The starting design was a 68-residue minibinder that set two helices against the copper chaperone CopZ from Chitinophagaceae.

Target sequence: MKKMVSLFAAGLMLLAVKANAQEKKAEWITLKVPQLKCWECKDRLEKYLTREKGPNSDAGIVKWQIVMGAGTIRIQYMPSRITPDYIKTAINNAGFDADETKATEDSYKTLPPVCKRPEEGGGPQKGKPCNIPPQQ

Starting binder sequence: ESLRTRIIKRILRQRIFKTFERINKRIAKELVRLKKAGKTKESRRVLEFHRAVIRFIRRLLKAVERIQ

Here is the predicted structure of the unmutated complex.
Amino acid sequence: MKKMVSLFAAGLMLLAVKANAQEKKAEWITLKVPQLKCWECKDRLEKYLTREKGPNSDAGIVKWQIVMGAGTIRIQYMPSRITPDYIKTAINNAGFDADETKATEDSYKTLPPVCKRPEEGGGPQKGKPCNIPPQQ
Amino acid sequence: ESLRTRIIKRILRQRIFKTFERINKRIAKELVRLKKAGKTKESRRVLEFHRAVIRFIRRLLKAVERIQ
Repeated sequence: MKKMVSLFAAGLMLLAVKANAQEKKAEWITLKVPQLKCWECKDRLEKYLTREKGPNSDAGIVKWQIVMGAGTIRIQYMPSRITPDYIKTAINNAGFDADETKATEDSYKTLPPVCKRPEEGGGPQKGKPCNIPPQQ
Repeated sequence: ESLRTRIIKRILRQRIFKTFERINKRIAKELVRLKKAGKTKESRRVLEFHRAVIRFIRRLLKAVERIQ
């Protein structure tokens, strides 16, 4: 009788039982987005991320926190649904660099001047502060 | 609800999440490849397809919860 097959089957069943039946917990990723200097750029990126998140947060983006001065975004996401590459690609499609990944050319060209890369003239103009929404 | 039903639901959820993780990883690799090739429109379509897959999987999980 092949008792070794029974031991392998028991081992596989133990591994299957140990597998988490629930969706993996949300994780955080921090990305550098150097173009996030002005409120208009934050607003533009947030509109894109809201679309990617979807109407019931179905896509797997849960929430985010932008620090405009530092040019960083922390994003909470569901790793069972999307990956860091997905998130970076979505940011790149909005016209923004994310860490080592570059914005898509078509989207970048549509950005207002204040949202271009800092080395290409992006950021506050004439020293005028841009980190607060326009008031009216 | 029977113990047998609870066990079946757990197995189905585990398999669904495992399959989804594999699909997710393949899509991520495709996004990187398309972006390197400069195929911006196709990378956007892949993101939209990915969202549709996510919605389908979530409906499937809801159906599993309704067993019995």

All structures and binding outcomes described here were computed predictions, not measurements.

On binder helix 1, F17 lay against target Q22 and E23, E21 formed a salt bridge with target K24, and N24 hydrogen-bonded to the target loop around R81. On helix 2, H50 reached the same loop, L47 rested on the target helix carrying Y86, and R51 and R58 paired with target E52 and D58. Each trial was built from, and compared with, the best design up to that point, called the template. Substitutions always refer to the binder.

## Trial 1: E21W/H50L

E21 had paired with target K24, while H50 had hydrogen-bonded to the backbone of target R81 and touched I82 and Y86. Introducing E21W/H50L gave much looser predicted binding. The variant could not be placed reliably on the target. Each substitution removed a polar group used at the interface, which may explain the loss, but their effects were not separated.

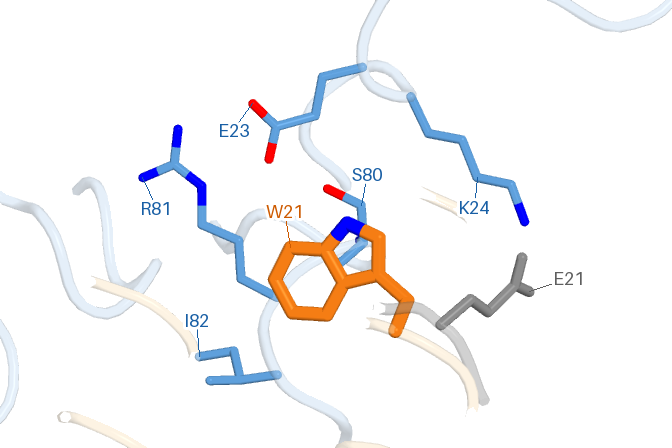
E21W overlaid on the earlier pose near target K24, S80 and R81, with the old side chain gray, the new one orange and target residues blue. These views use one predicted model apiece and draw its polar contacts as dashes; the text counts only contacts that most of the models share.

## Trial 2: E21D/R44Y

This pair shortened the acidic partner of target K24 and replaced R44, which had touched target N93 and hydrogen-bonded to S107. Assessed against the target, the variant showed a loss in predicted affinity. No dependable pose emerged. Aspartate may have fallen short of the lysine, or tyrosine may have fitted poorly in place of a flexible arginine.

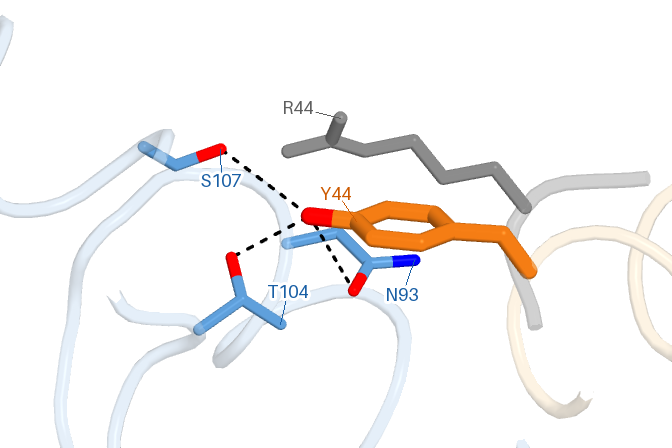
R44Y beside target N93, T104 and S107.

## Trial 3: N24Y

Tyrosine replaced N24, which had hydrogen-bonded to the backbone of target P79 and R81. Versus the template, N24Y was predicted to bind worse. Its placement was uncertain, but a bulky ring probably could not reproduce the small amide's fit against this loop.

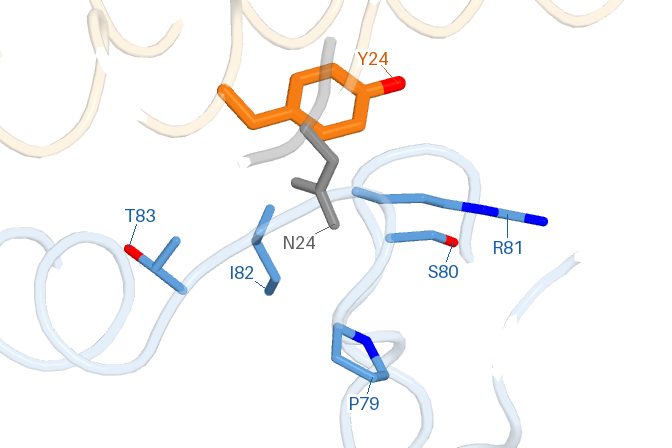
N24Y with the target loop from P79 to T83.

## Trial 4: H50W

H50, lying among target R81, I82 and Y86, was changed alone to tryptophan. Computed affinity for the target worsened greatly. The binder found no convincing position. Tryptophan can still donate a hydrogen bond, so its size and geometry were the likelier problems.

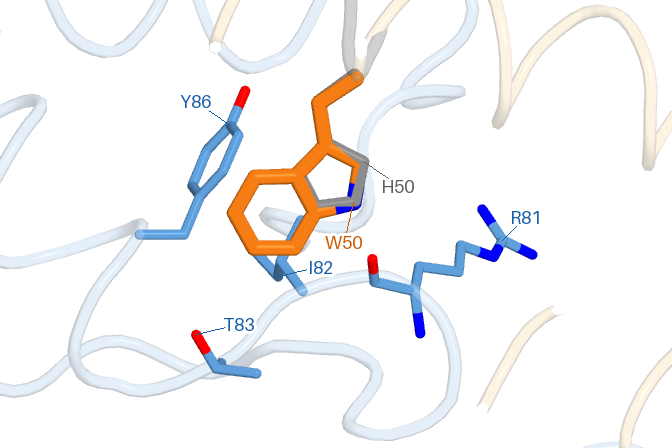
H50W overlaid on the earlier pose, with target R81, I82, T83 and Y86.

## Trial 5: L31V/K35G

The next pair concerned L31, which had only grazed target Y86 and T89, and K35, which had hydrogen-bonded to target N92. It helped predicted binding, and the variant became the template. V31 packed against target Y86 and T89, while G35 made little contact. Binder A28 moved from target T83 to Y86, and binder T40 gained contact with target N93, although H50 lost target I82. The smaller residues may together have let the binder settle closer to the target helix.

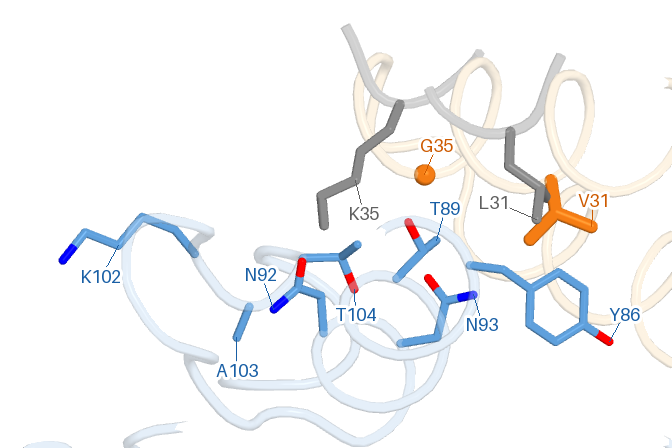
L31V and K35G with target Y86, T89, N92, N93 and T104.

## Trial 6: I54L/R58L

In the template, I54 touched target A59 and R81, and R58 lay against target D58, near the like charge of target R81. With leucine at both positions, modelled binding became far looser. The pose shifted: L54 kept only target R81, L58 still touched target D58, and F17, N24 and A28 on binder helix 1 each lost packing. Altered branching at 54, or the removal of a positive charge beside an aspartate, may have unsettled the fit.

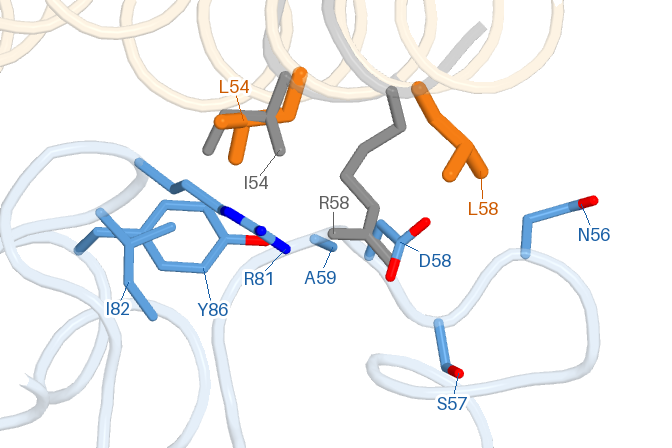
I54L and R58L near target D58, A59 and R81, with the old binder overlaid on the new pose.

## Trial 7: F17N/T40P

F17 had covered target A21, Q22 and E23, and T40 had touched target N93 and hydrogen-bonded to T104. Variant F17N/T40P showed a large loss in predicted affinity. It had no reliable pose. The loss of aromatic packing was one plausible cause, and proline, which lacks a hydroxyl and constrains the backbone, was another.

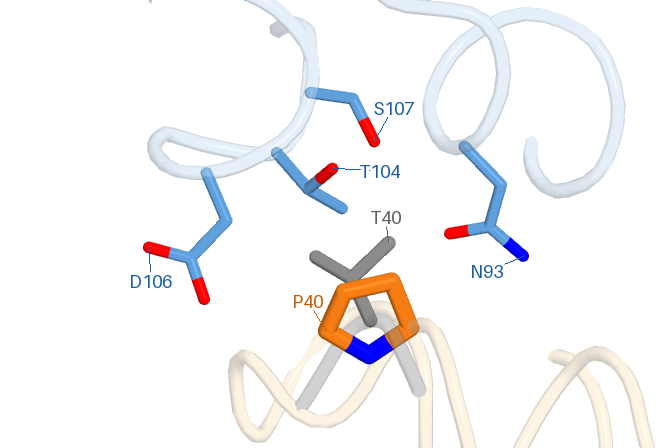
T40P with target N93, T104, D106 and S107.

## Trial 8: Q14R/F20L

Q14 had touched target N20, whereas F20 had no consistent partner in this template. By comparison, Q14R/F20L was expected to bind worse. R14 reached target A19 as well as N20, and L20 brushed target S80, but packing was lost between binder E21 and target S80 and between binder R51 and target R51. Those indirect losses may have outweighed the local gain.

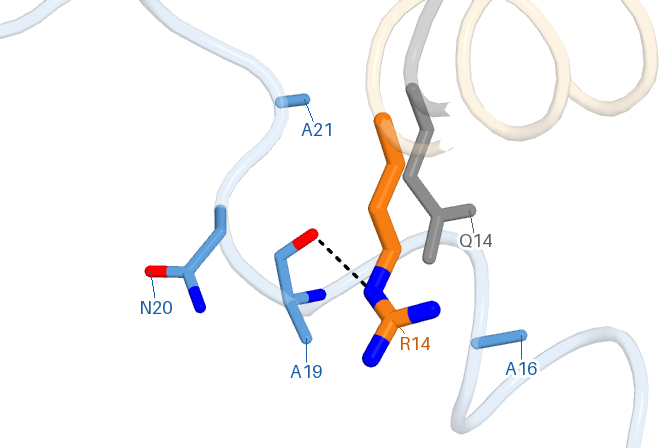
Q14R with target A16, A19, N20 and A21.

## Trial 9: I11R/I57R

Arginine replaced I11 and I57, neither of which had made steady contact with the target. Predicted affinity improved greatly, and both substitutions were carried forward. R57 formed a salt bridge with target E23 despite lying near target R81, and binder R58 exchanged its proximity to R81 and packing on D58 for contact with target N56. R11 found no steady partner. The new salt bridge was the most visible explanation, although neither substitution was tested alone.

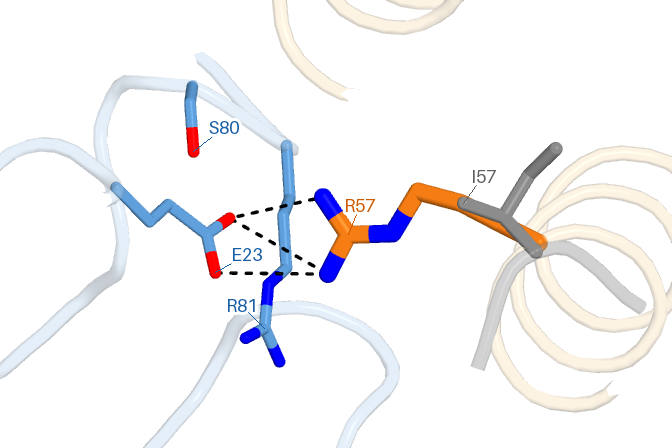
I57R with target E23, S80 and R81.

## Trial 10: G35Q

G35Q restored a side chain where glycine had skimmed target T89, N93 and T104. It hurt predicted binding badly. Q35 packed against target T89 and binder R44 gained bonds to target D106 and S107, but binder T40 lost its hold on target N93 and T104, and N24 lost a hydrogen bond to the backbone of target S80. A long side chain here probably obstructed close approach, consistent with trial 5.

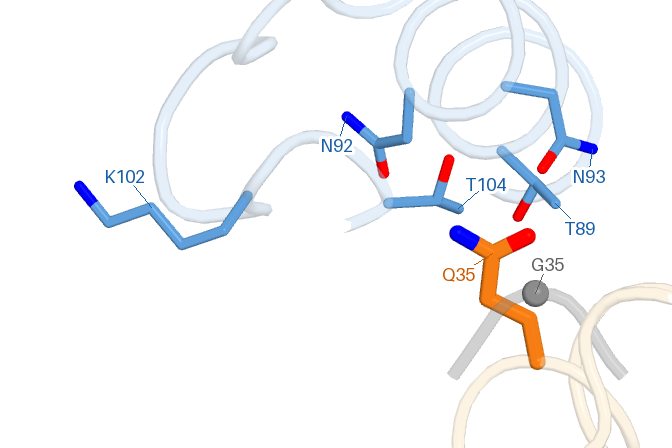
G35Q with target T89, N92, N93 and T104.

## Trial 11: H50N

H50 had hydrogen-bonded to the backbone of target R81 and to target Y86, against which it also packed. Introducing H50N gave tighter predicted binding, and the variant became the template. N50 preserved these interactions, and new hydrogen bonds joined the binder's L47 backbone to target Y86, its R51 to the backbone of target R51, and its R58 to target N56. The compact amide apparently did the histidine's job while letting helix 2 seat better.

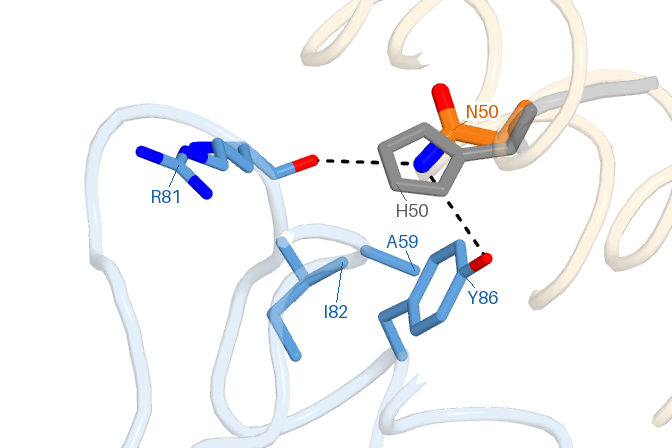
H50N with target A59, R81, I82 and Y86.

## Trial 12: R51V

Binder R51 had formed a salt bridge with target E52, hydrogen-bonded to the backbone of target R51 and touched A59. The valine variant showed a loss in computed affinity. V51 retained only target A59, and binder L47 and N50 lost their hydrogen bonds to target Y86. Both the reach and the charge of arginine seemed useful here.

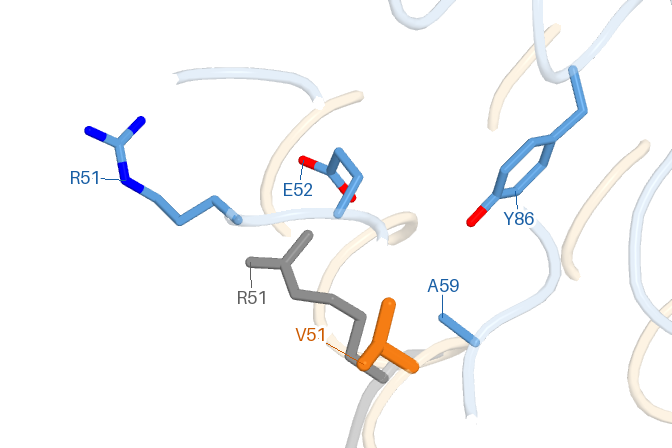
R51V with target R51, E52, A59 and Y86.

## Trial 13: A28S/L47V

A28 and L47 had both packed against target Y86, with L47 also reaching target E52 and A90. Relative to the template, A28S/L47V was predicted to bind far worse. S28 touched target T83 instead, V47 kept only Y86, and binder T40 again lost target N93 and T104. A more polar residue at 28 and a shorter one at 47 probably weakened the nonpolar packing around the tyrosine, in unknown proportions.

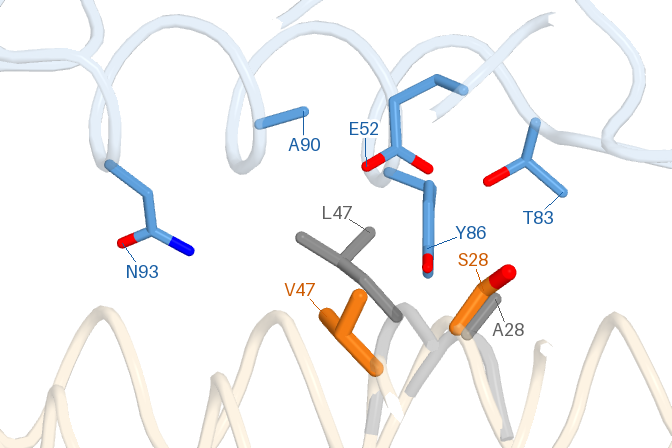
A28S and L47V with target E52, T83, Y86 and A90.

## Trial 14: F17E/N50R

Charged residues replaced F17, which lay on target Q22 and E23, and N50, which linked target R81 and Y86. Modelled affinity worsened sharply. In a shifted pose, E17 paired with target R81, and R50 bonded to the backbone of target A59 and R81. Binder K36 gained a salt bridge with target D85, but that between binder E21 and target K24 broke. The new polar contacts apparently could not make up for the disturbed fit.

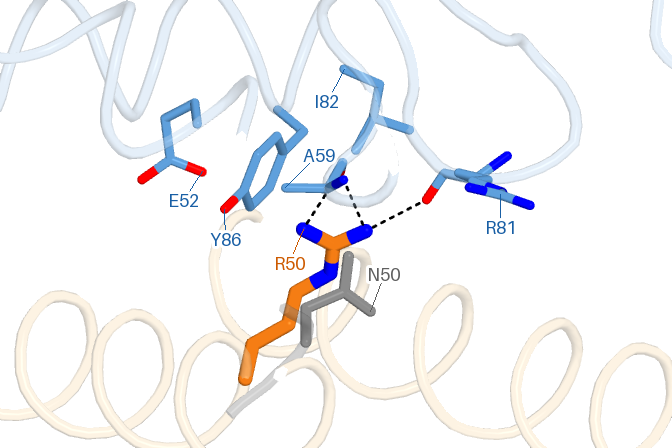
N50R with target E52, A59, R81 and Y86.

## Trial 15: F17L/E21D

This trial examined F17, on target Q22 and E23, together with E21, which paired with target K24 and touched S80. The substitutions severely hurt predicted binding. No trustworthy pose was obtained. Because hydrophobicity and charge were each preserved, side-chain length or shape probably mattered at one or both positions.

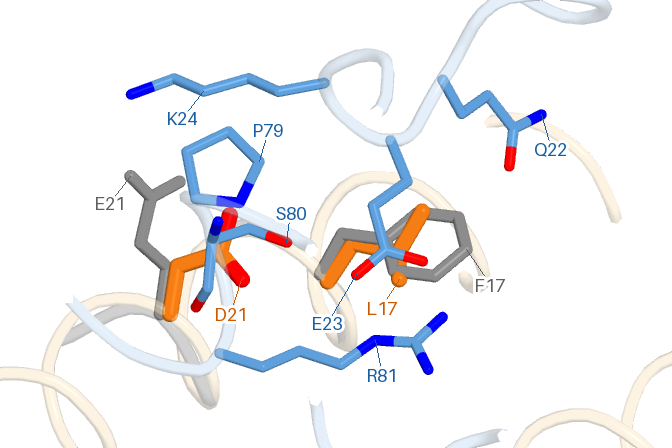
F17L and E21D overlaid on the earlier pose, with target Q22, E23, K24 and S80.

## Trial 16: N24Y/R57D

N24 had rested against target R81, and R57 had paired with target E23. When N24Y/R57D was introduced, predicted binding held about steady, and the template was retained. The pose was different, with Y24 against target R51 and D57 just reaching target Y86. The result therefore probably reflected another way of docking, and did not show that the template's interface tolerated either substitution.

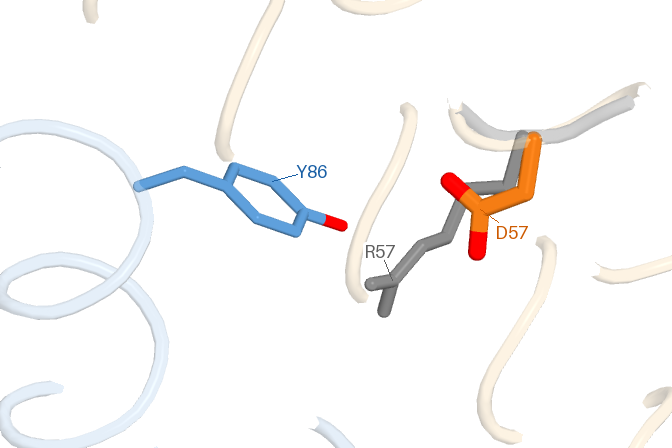
R57D near target Y86, with the old binder overlaid on the new pose.

## Trial 17: N24D

N24, in contact with target R81, was changed to the similarly sized aspartate. This variant showed a large loss in predicted affinity. Without a reliable pose, the contacts offered no explanation. Despite the nearby arginine, a carboxylate may have been costly to bury beside the loop's backbone carbonyls, to which it cannot donate hydrogen bonds.

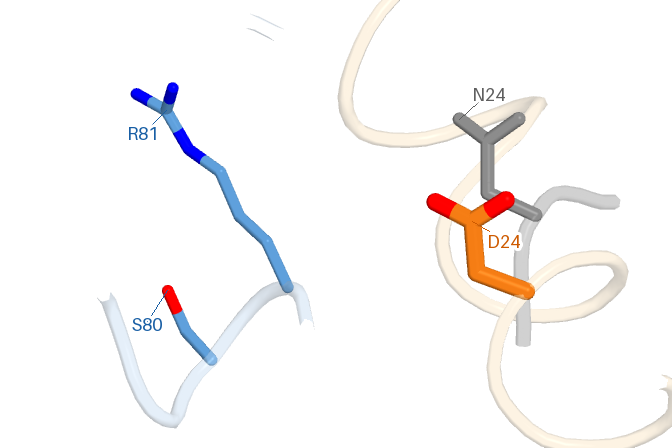
N24D with target S80 and R81.

## Overall best design

The best design came from trial 11 and carried I11R/L31V/K35G/H50N/I57R. It was predicted to bind far better than the start, with a confidently modelled interface.

Final binder sequence: ESLRTRIIKRRLRQRIFKTFERINKRIAKEVVRLGKAGKTKESRRVLEFNRAVIRFRRRLLKAVERIQ

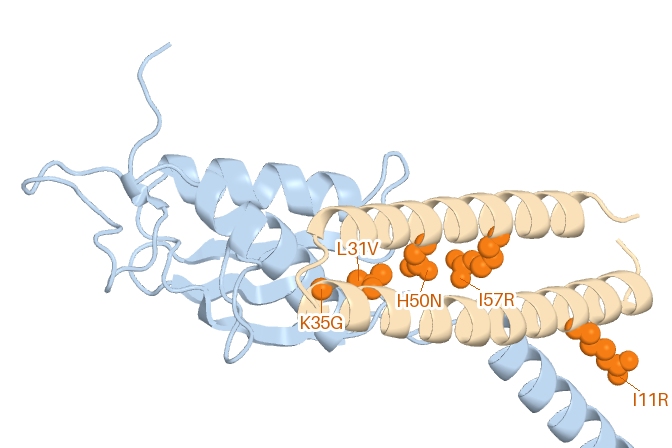
The whole final complex, with the target pale blue, the binder pale orange and side chains that differ from the start as orange spheres.

The predictions favored a close fit around target Y86 and the R81 loop. On the binder, this meant nonpolar A28, V31 and L47 against the tyrosine, I54 against target A59 and R81, and small neutral amides at 24 and 50. Glycine was preferred at 35, probably because it let T40 reach target N93 and T104. Around this center, the favored design kept aromatic F17 on target Q22 and E23, and used the long charged side chains of E21, R51, R57 and R58 to pair with target K24, E52, E23 and D58, respectively.

Single substitutions argued most directly against tyrosine or aspartate at 24, glutamine at 35, tryptophan at 50 and valine at 51. Paired substitutions suggested, less certainly, avoiding the loss of the ring at 17, shorter side chains at 21 and 47, proline at 40 and leucines at 54 and 58. Overall, the predictions favored changes that kept both helices seated over those that added a local contact while disturbing others.